User: The target is a YbjN domain-containing protein from Cyanophyceae: MKKTYKCKSCGCEVVSLMKPSECQVCGGREWMMLTTTKTVNLGDEPMAIDKDLLSSFKFRSTIQNFCQTVGWNLYSIDDTIAILRFNMDSGSTQTVFIIKYDSTLEFSCPSSLKLDDIDDIPHRLSTLLLKKNAGYKFGFWSIKEIANKQIFSIIHNAEMSLIDINYFCKIVDRLIQECDEFEQAIANIMNS

The starting design is a 63-residue minibinder: MDAFQKKLSRFKLTAAAVFFSGNMTPDVREALLDGADRLYEQAMERGDESAIEYLERFFLRVS

Co-folded model of the target and the binder:
Amino acid sequence: MKKTYKCKSCGCEVVSLMKPSECQVCGGREWMMLTTTKTVNLGDEPMAIDKDLLSSFKFRSTIQNFCQTVGWNLYSIDDTIAILRFNMDSGSTQTVFIIKYDSTLEFSCPSSLKLDDIDDIPHRLSTLLLKKNAGYKFGFWSIKEIANKQIFSIIHNAEMSLIDINYFCKIVDRLIQECDEFEQAIANIMNS
Amino acid sequence: MDAFQKKLSRFKLTAAAVFFSGNMTPDVREALLDGADRLYEQAMERGDESAIEYLERFFLRVS
């Protein structure tokens, strides 16, 4: 008789004849056997799970698992924000913020280009970045106001339920590479 | 920043955007060189040695 097992590390459920040796999502080896529908009785209700708590747990476990699997530096994580950091071959450091908005994740890689006044932004800079956006499969340049600065950031938005590890890696790789290239272009022109 | 330094900063950002986008058409290149020439004259009038050196290197890079 097949039984349902729930991974204690990530909450993945597997229907199997025997306890699985390893979770295919996170690599965890500890399982909780769930009762079947035949064993669910009127006196043993599952504890109601707050949707916000479940969503936050899935966010944390998913990001932690992906970073562990690929060997990426997860600098910090809480219920709504994950911070990843990368040392690039160029010598730059790139930071990716992954922000949970309900069911959506925003990936954001802020560049070193920060301006005090929106009127300091040349028209051609914004226009050429918009044109470059049309050529991206992942990511788009945006101007975000953070702490009264206009910050050029490359961003990608996705539904959390649609992100697997391959998609996650493609998003992050694209953002950090484009941001690094942009910063190199700025540095080369500003400094020479 | 004074007005000259703001103009120079905006020029640098415009040039950076052109290089990053790969949009260095002959017309854009000429516009950048014309802008650099005007800034170079202003830098010389001001005695701004840092801006003079930057713009001389810019001419060498784009020429």

How does it sit on the target?

Expert: The binder has three helices, and its position on the target is too uncertain to assign contacts. All structures and binding effects here are computed predictions, not experimental measurements.

User: What happens with R10G, K12R, L13S and R57I in the binder?

Expert: Computed binding goes down. Helix 1 loses an arginine and a leucine and gains a glycine, which may loosen it, while helix 3 loses a charge. Neither design has a reliable placement, so contacts cannot explain the drop.

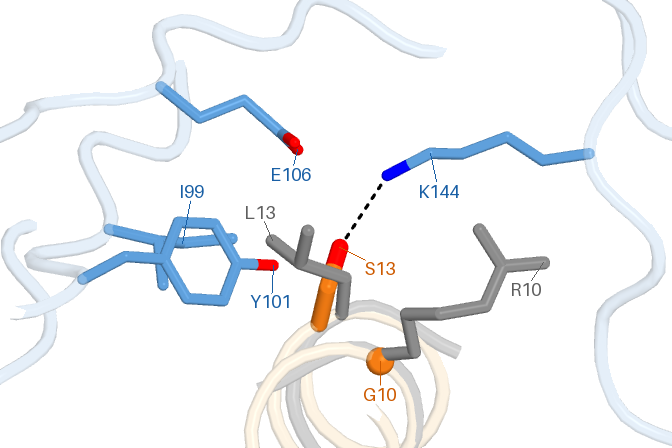
L13S and R10G near target I99, Y101, E106 and K144, with the old binder overlaid on the new pose (old side chains gray, new orange, target blue). Throughout, dashed lines are the polar contacts of just the one model drawn; some don't hold up in repeat predictions, and the text doesn't count them.

User: And A17L with Y54S?

Expert: The pair is predicted to impair binding relative to the start. It adds bulk to helix 1 and removes an aromatic ring from helix 3, but with the placement still uncertain, the cause is unclear.

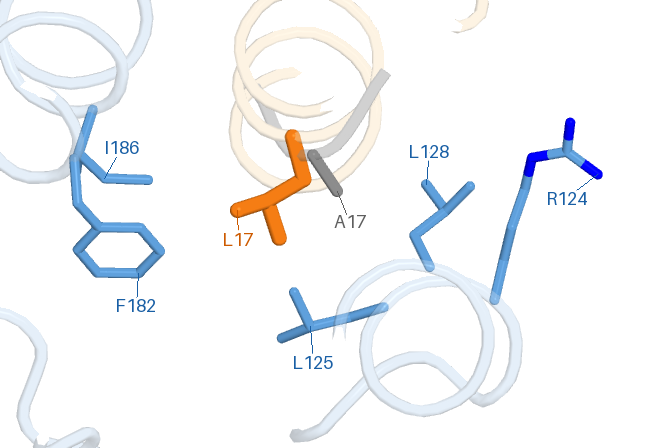
A17L beside target R124, L125 and L128.

User: What about V18A, F20M, S21A and N23E?

Expert: These are predicted to be harmless, but bring no gain, so the starting design stays. Three side chains on helix 1 become smaller or more flexible and the following loop gains a negative charge, without settling the binder in place.

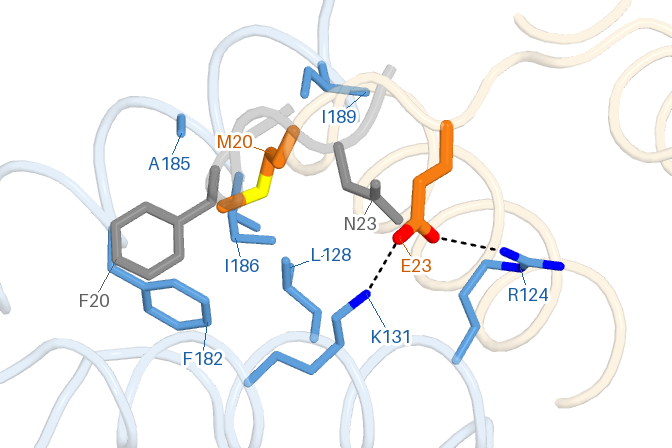
F20M and N23E near target R124, L128, K131 and I189.

User: How do R10E, F19E, S21D and R61Q fare?

Expert: They are predicted to be harmful and are dropped. Helix 1 gains three acidic residues and helix 3 loses an arginine, though there is no dependable interface to show which matters.

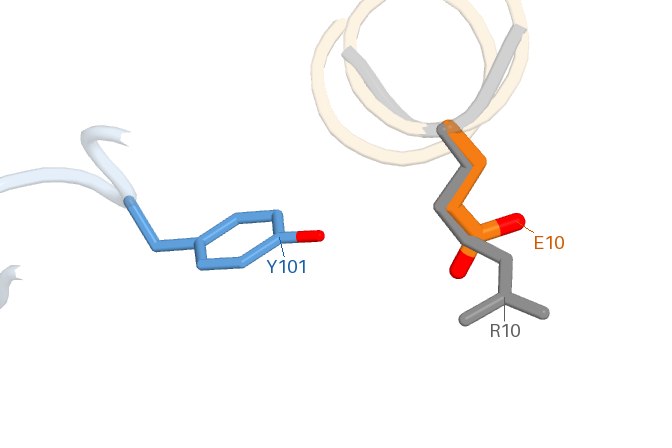
R10E near target Y101, with the old binder overlaid on the new pose.

User: And L13V, A17I, F19R and Y54H?

Expert: Computed binding falls below that of the start. Valine and isoleucine branch close to the backbone and may suit helix 1 poorly, but the placement remains unresolved and offers no explanation.

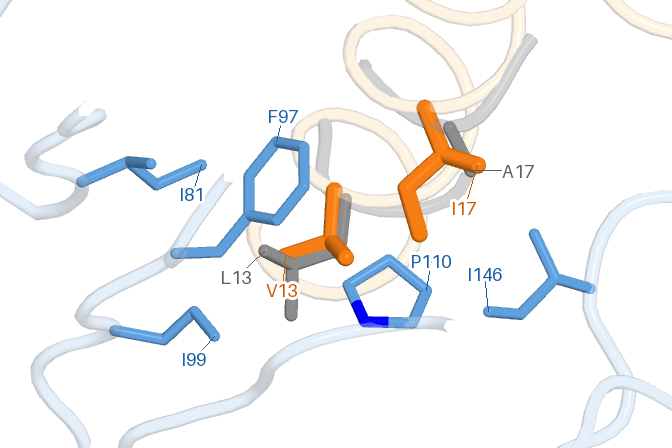
L13V and A17I near target I81, F97 and I99, with the old binder overlaid on the new pose.

User: What does F20L do alone?

Expert: It is predicted to improve binding, giving the best design so far. The binder now takes a well-defined position, with L20 on helix 1 nestled against target L128, I186 and I189. Leucine probably fits this hydrophobic patch between helices better than the larger, rigid phenylalanine ring.

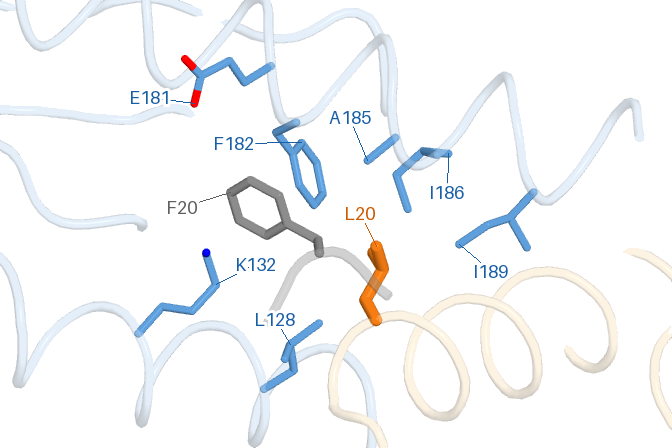
F20L among target L128, A185, I186 and I189.

User: On that design, what about R10M, K12E, A16G and F19R?

Expert: Computed binding drops sharply, and the defined position is lost. Beforehand, binder R10 hydrogen-bonds to the backbone of target D119 and I121, binder K12 rests on target M190, and binder A16 and F19 meet target I189. Methionine cannot donate those hydrogen bonds, and glycine or new charges probably cover the nonpolar residues poorly.

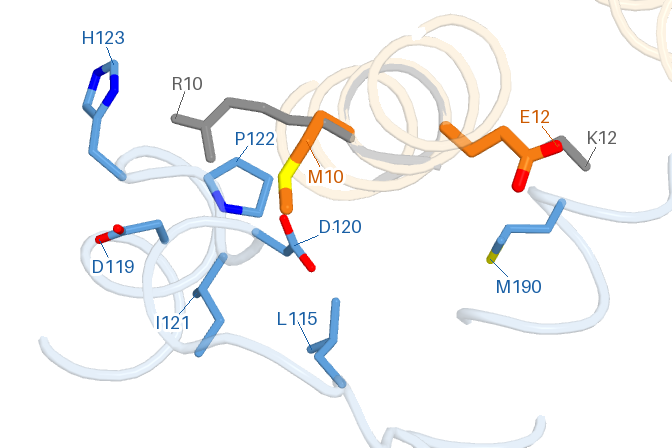
R10M and K12E overlaid on the earlier pose, near target D119, I121, P122 and M190.

User: And K6R, A15V, S21A and A36G?

Expert: Together they are predicted to be helpful, and all are carried forward. On helix 1, K6 only grazes target D120, whereas R6 forms salt bridges with target D117 and D120. Arginine's broad charged tip can span both acids, a plausible source of the gain, though it is not isolated. Binder position 21 brushes target L128 either way, and positions 15 and 36 make no lasting contact.

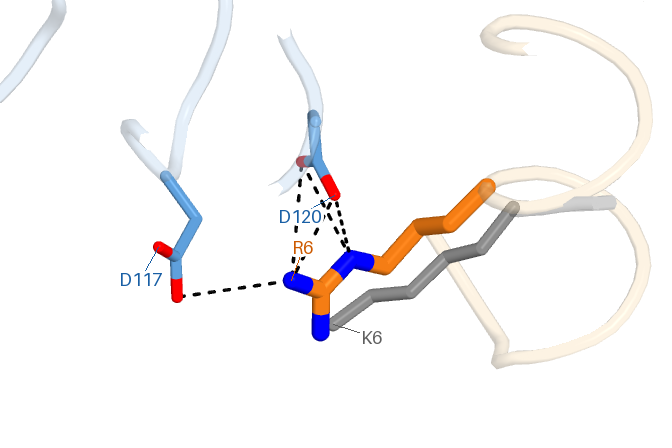
K6R beside target D117 and D120.

User: What follows from R6K, K12Y, L13E and A21S?

Expert: They are predicted to impair binding severely, leaving no reliable placement. In the best design so far, binder L13 sits against target L113, L115, P122 and M190, where burying glutamate would probably be costly. The salt-bridging R6 and the K12 beside target M190 also change, so the blame may be shared.

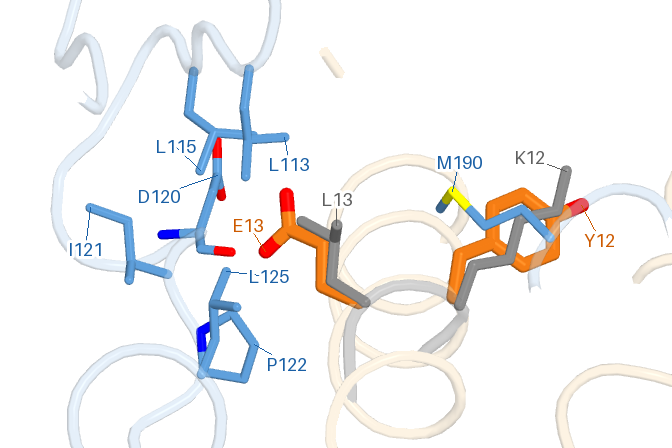
L13E and K12Y overlaid on the earlier pose, near target L113, L115, P122 and M190.

User: How about R6E, L13R, L20K and V62A?

Expert: Computed binding goes far down, and the binder no longer settles. In the earlier arrangement, E6 would face the like charges of target D117 and D120, while R13 and K20 would push charges into hydrophobic patches. Binder V62, on helix 3, has no stable contact to lose.

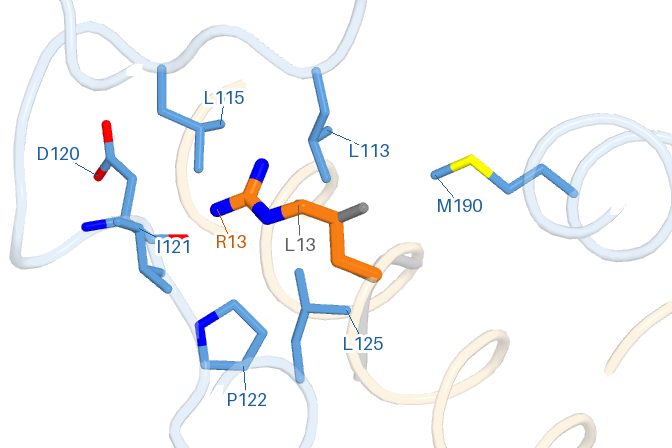
L13R overlaid on the earlier pose, near target L113, L115, P122 and M190.

User: And S9L, N23E, M44Q and E49Q?

Expert: Computed binding goes up, making this the best design so far. Binder S9 hardly reaches target L115, but the larger, nonpolar L9 packs against it. In the binder's loop, N23 has no steady partner, while E23 forms salt bridges with target R124 and K131. Positions 44 and 49 stay off the interface. The earlier set containing N23E brings no gain, so any benefit from it may depend on the surrounding sequence.

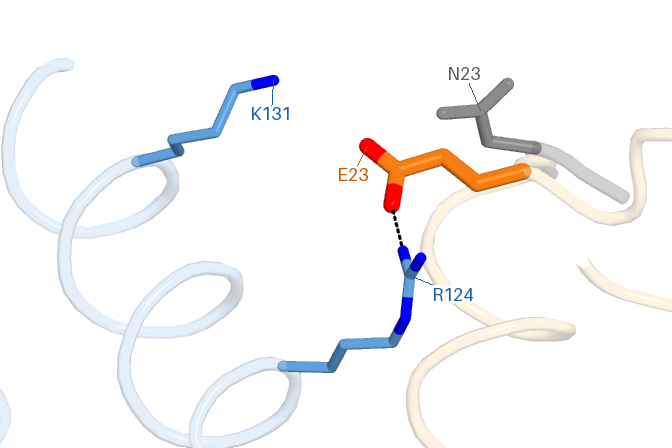
N23E beside target R124 and K131.

User: What do R6K, L13M, A17L and E23R do?

Expert: They are predicted to be very harmful, and the placement becomes uncertain. E23R turns the partner of target R124 and K131 into a like charge. Binder A17 lies against target R124 and L125, where leucine may not fit. Even the conservative swaps at 6 and 13 could disturb salt bridges and packing.

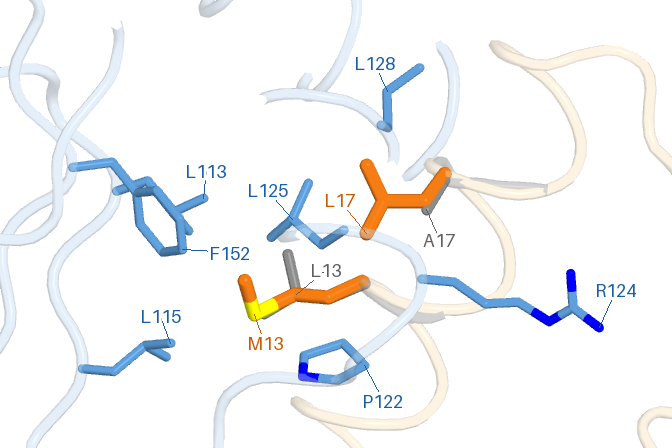
L13M and A17L overlaid on the earlier pose, near target L115, P122, R124 and L125.

User: And V18A with G35E?

Expert: This pair is predicted to impair binding and is not kept. Binder V18 leans on target R124, which the shorter alanine only skims. That lost packing may explain the decline, although binder Y54 gains contact with target M190. Position 35, on helix 2, has no steady contact either way.

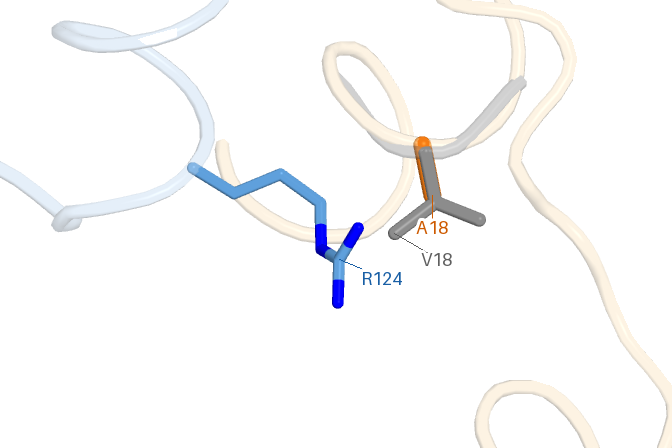
V18A beside target R124.

User: What about M1P, Q5E, G35E and E53A?

Expert: These are predicted to improve binding, and all four are kept. At the binder's tip, P1 rests against target D116, whereas M1 has no stable contact; the rigid ring may help order this end. The other three stay off the interface, so credit is uncertain, but G35E is evidently tolerable here.

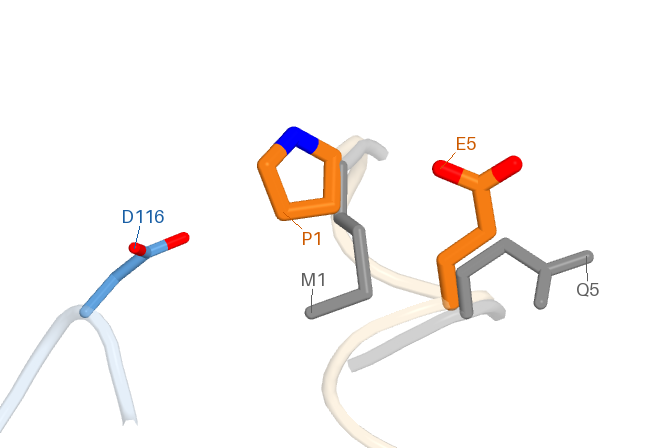
M1P and Q5E with target D116.

User: How do R6Y, V18Q, V28E and R57V fare?

Expert: Computed binding falls steeply, with no trustworthy placement left. Tyrosine cannot replace the salt bridges from binder R6 to target D117 and D120, a likely cost. The others may contribute: beforehand, binder V28 on helix 2 packs against target R124, V18 brushes it, and binder R57 lightly touches target M190, N191 and S192.

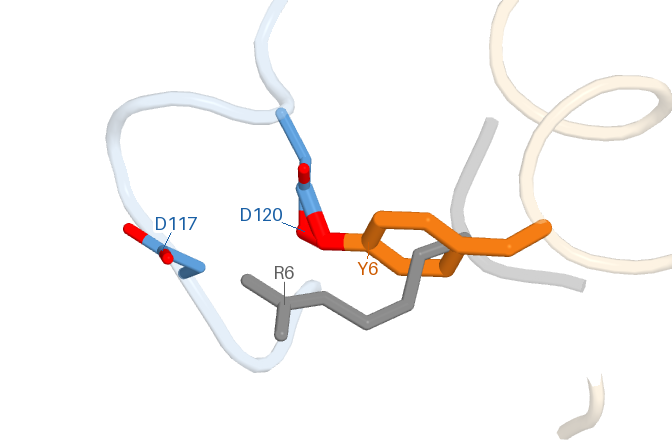
R6Y beside target D117 and D120.

User: And R6S, K12R, V18A and V28E?

Expert: They are predicted to be strongly harmful. The binder keeps a defined position, but S6 merely grazes target D120, losing both salt bridges. Binder R12 adds a hydrogen bond to the backbone of target M190, and position 18 still skims target R124. Binder E28 gains a salt bridge to that arginine, while binder E23 trades its own for a backbone hydrogen bond. The new contacts apparently cannot make up for those lost.

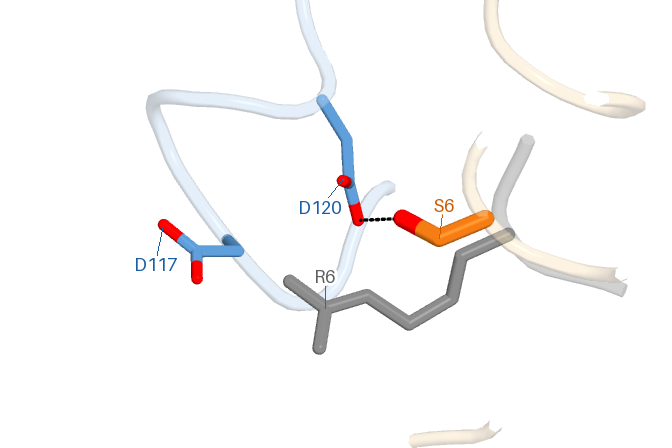
R6S beside target D117 and D120.

User: What happens with S50E and F59R?

Expert: Computed binding goes up, and both are carried forward. These helix 3 positions make no steady target contact before or after, so contacts do not explain the gain. An effect on the binder's own fold is possible.

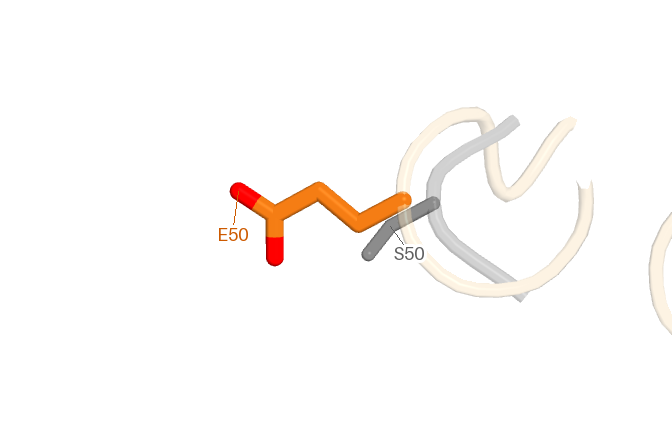
S50E, with no target residue close enough to draw.

User: And R10Y, K12T, L13V and F19Y?

Expert: They are predicted to impair binding greatly, and the binder loses its defined position. Tyrosine may not reproduce the hydrogen bond from binder R10 to the backbone of target D119. The shorter T12 may miss target M190, and V13 may underfill the patch of target L113, L115, P122 and L125. Binder Y19 would add a polar group near target I189.

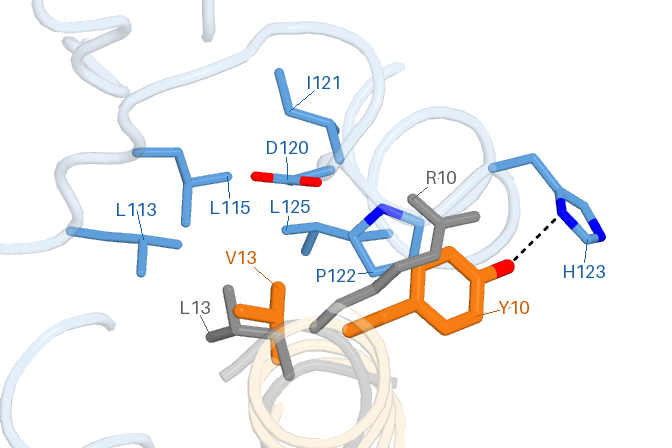
L13V and R10Y near target L113, L115, D120, P122 and L125.

User: Which design is best overall?

Expert: The one that adds S50E and F59R, whose predicted binding is far better than at the start: PDAFERKLLRFKLTVAAVFLAGEMTPDVREALLDEGDRLYEQAQERGDQEAIAYLERFRLRVS

It also carries M1P, Q5E, K6R, S9L, A15V, F20L, S21A, N23E, G35E, A36G, M44Q, E49Q and E53A, and its interface is confidently modelled.

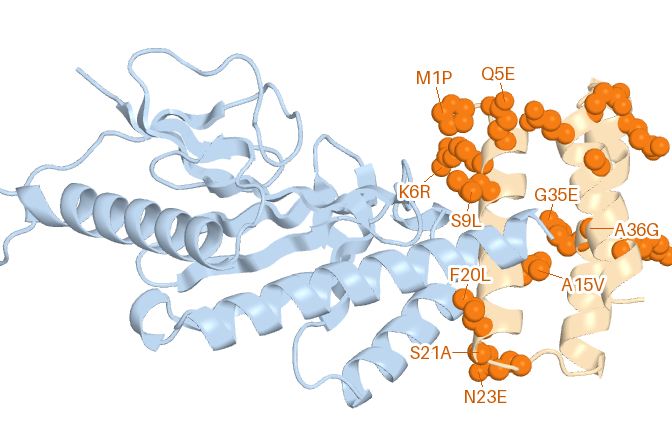
The final complex, with the target pale blue, the binder pale orange and side chains that differ from the start as orange spheres.

User: What does this target want from a binder?

Expert: The predictions favor one helix with a hydrophobic face and charged partners at either end. Binder L9 and L13 cover the patch around target L115, while binder L20 meets target L128, A185, I186 and I189. Small A16 and A17 fit between them, and binder F19 helps cover target I189. Only F20L is tested alone, so the other preferences are inferred from grouped mutations.

At one end, the predictions favor arginine at binder 6 for target D117 and D120, and at binder 10 for the target loop's backbone. At the other, they favor glutamate at binder 23 for target R124. Binder K12 and Y54 add packing against target M190, and binder R61 hydrogen-bonds to target S192.

Designs fare poorly in the predictions when they put charges at binder 13, 19 or 20, shorten L13, enlarge A17, replace R6 or R10, or make position 23 positive.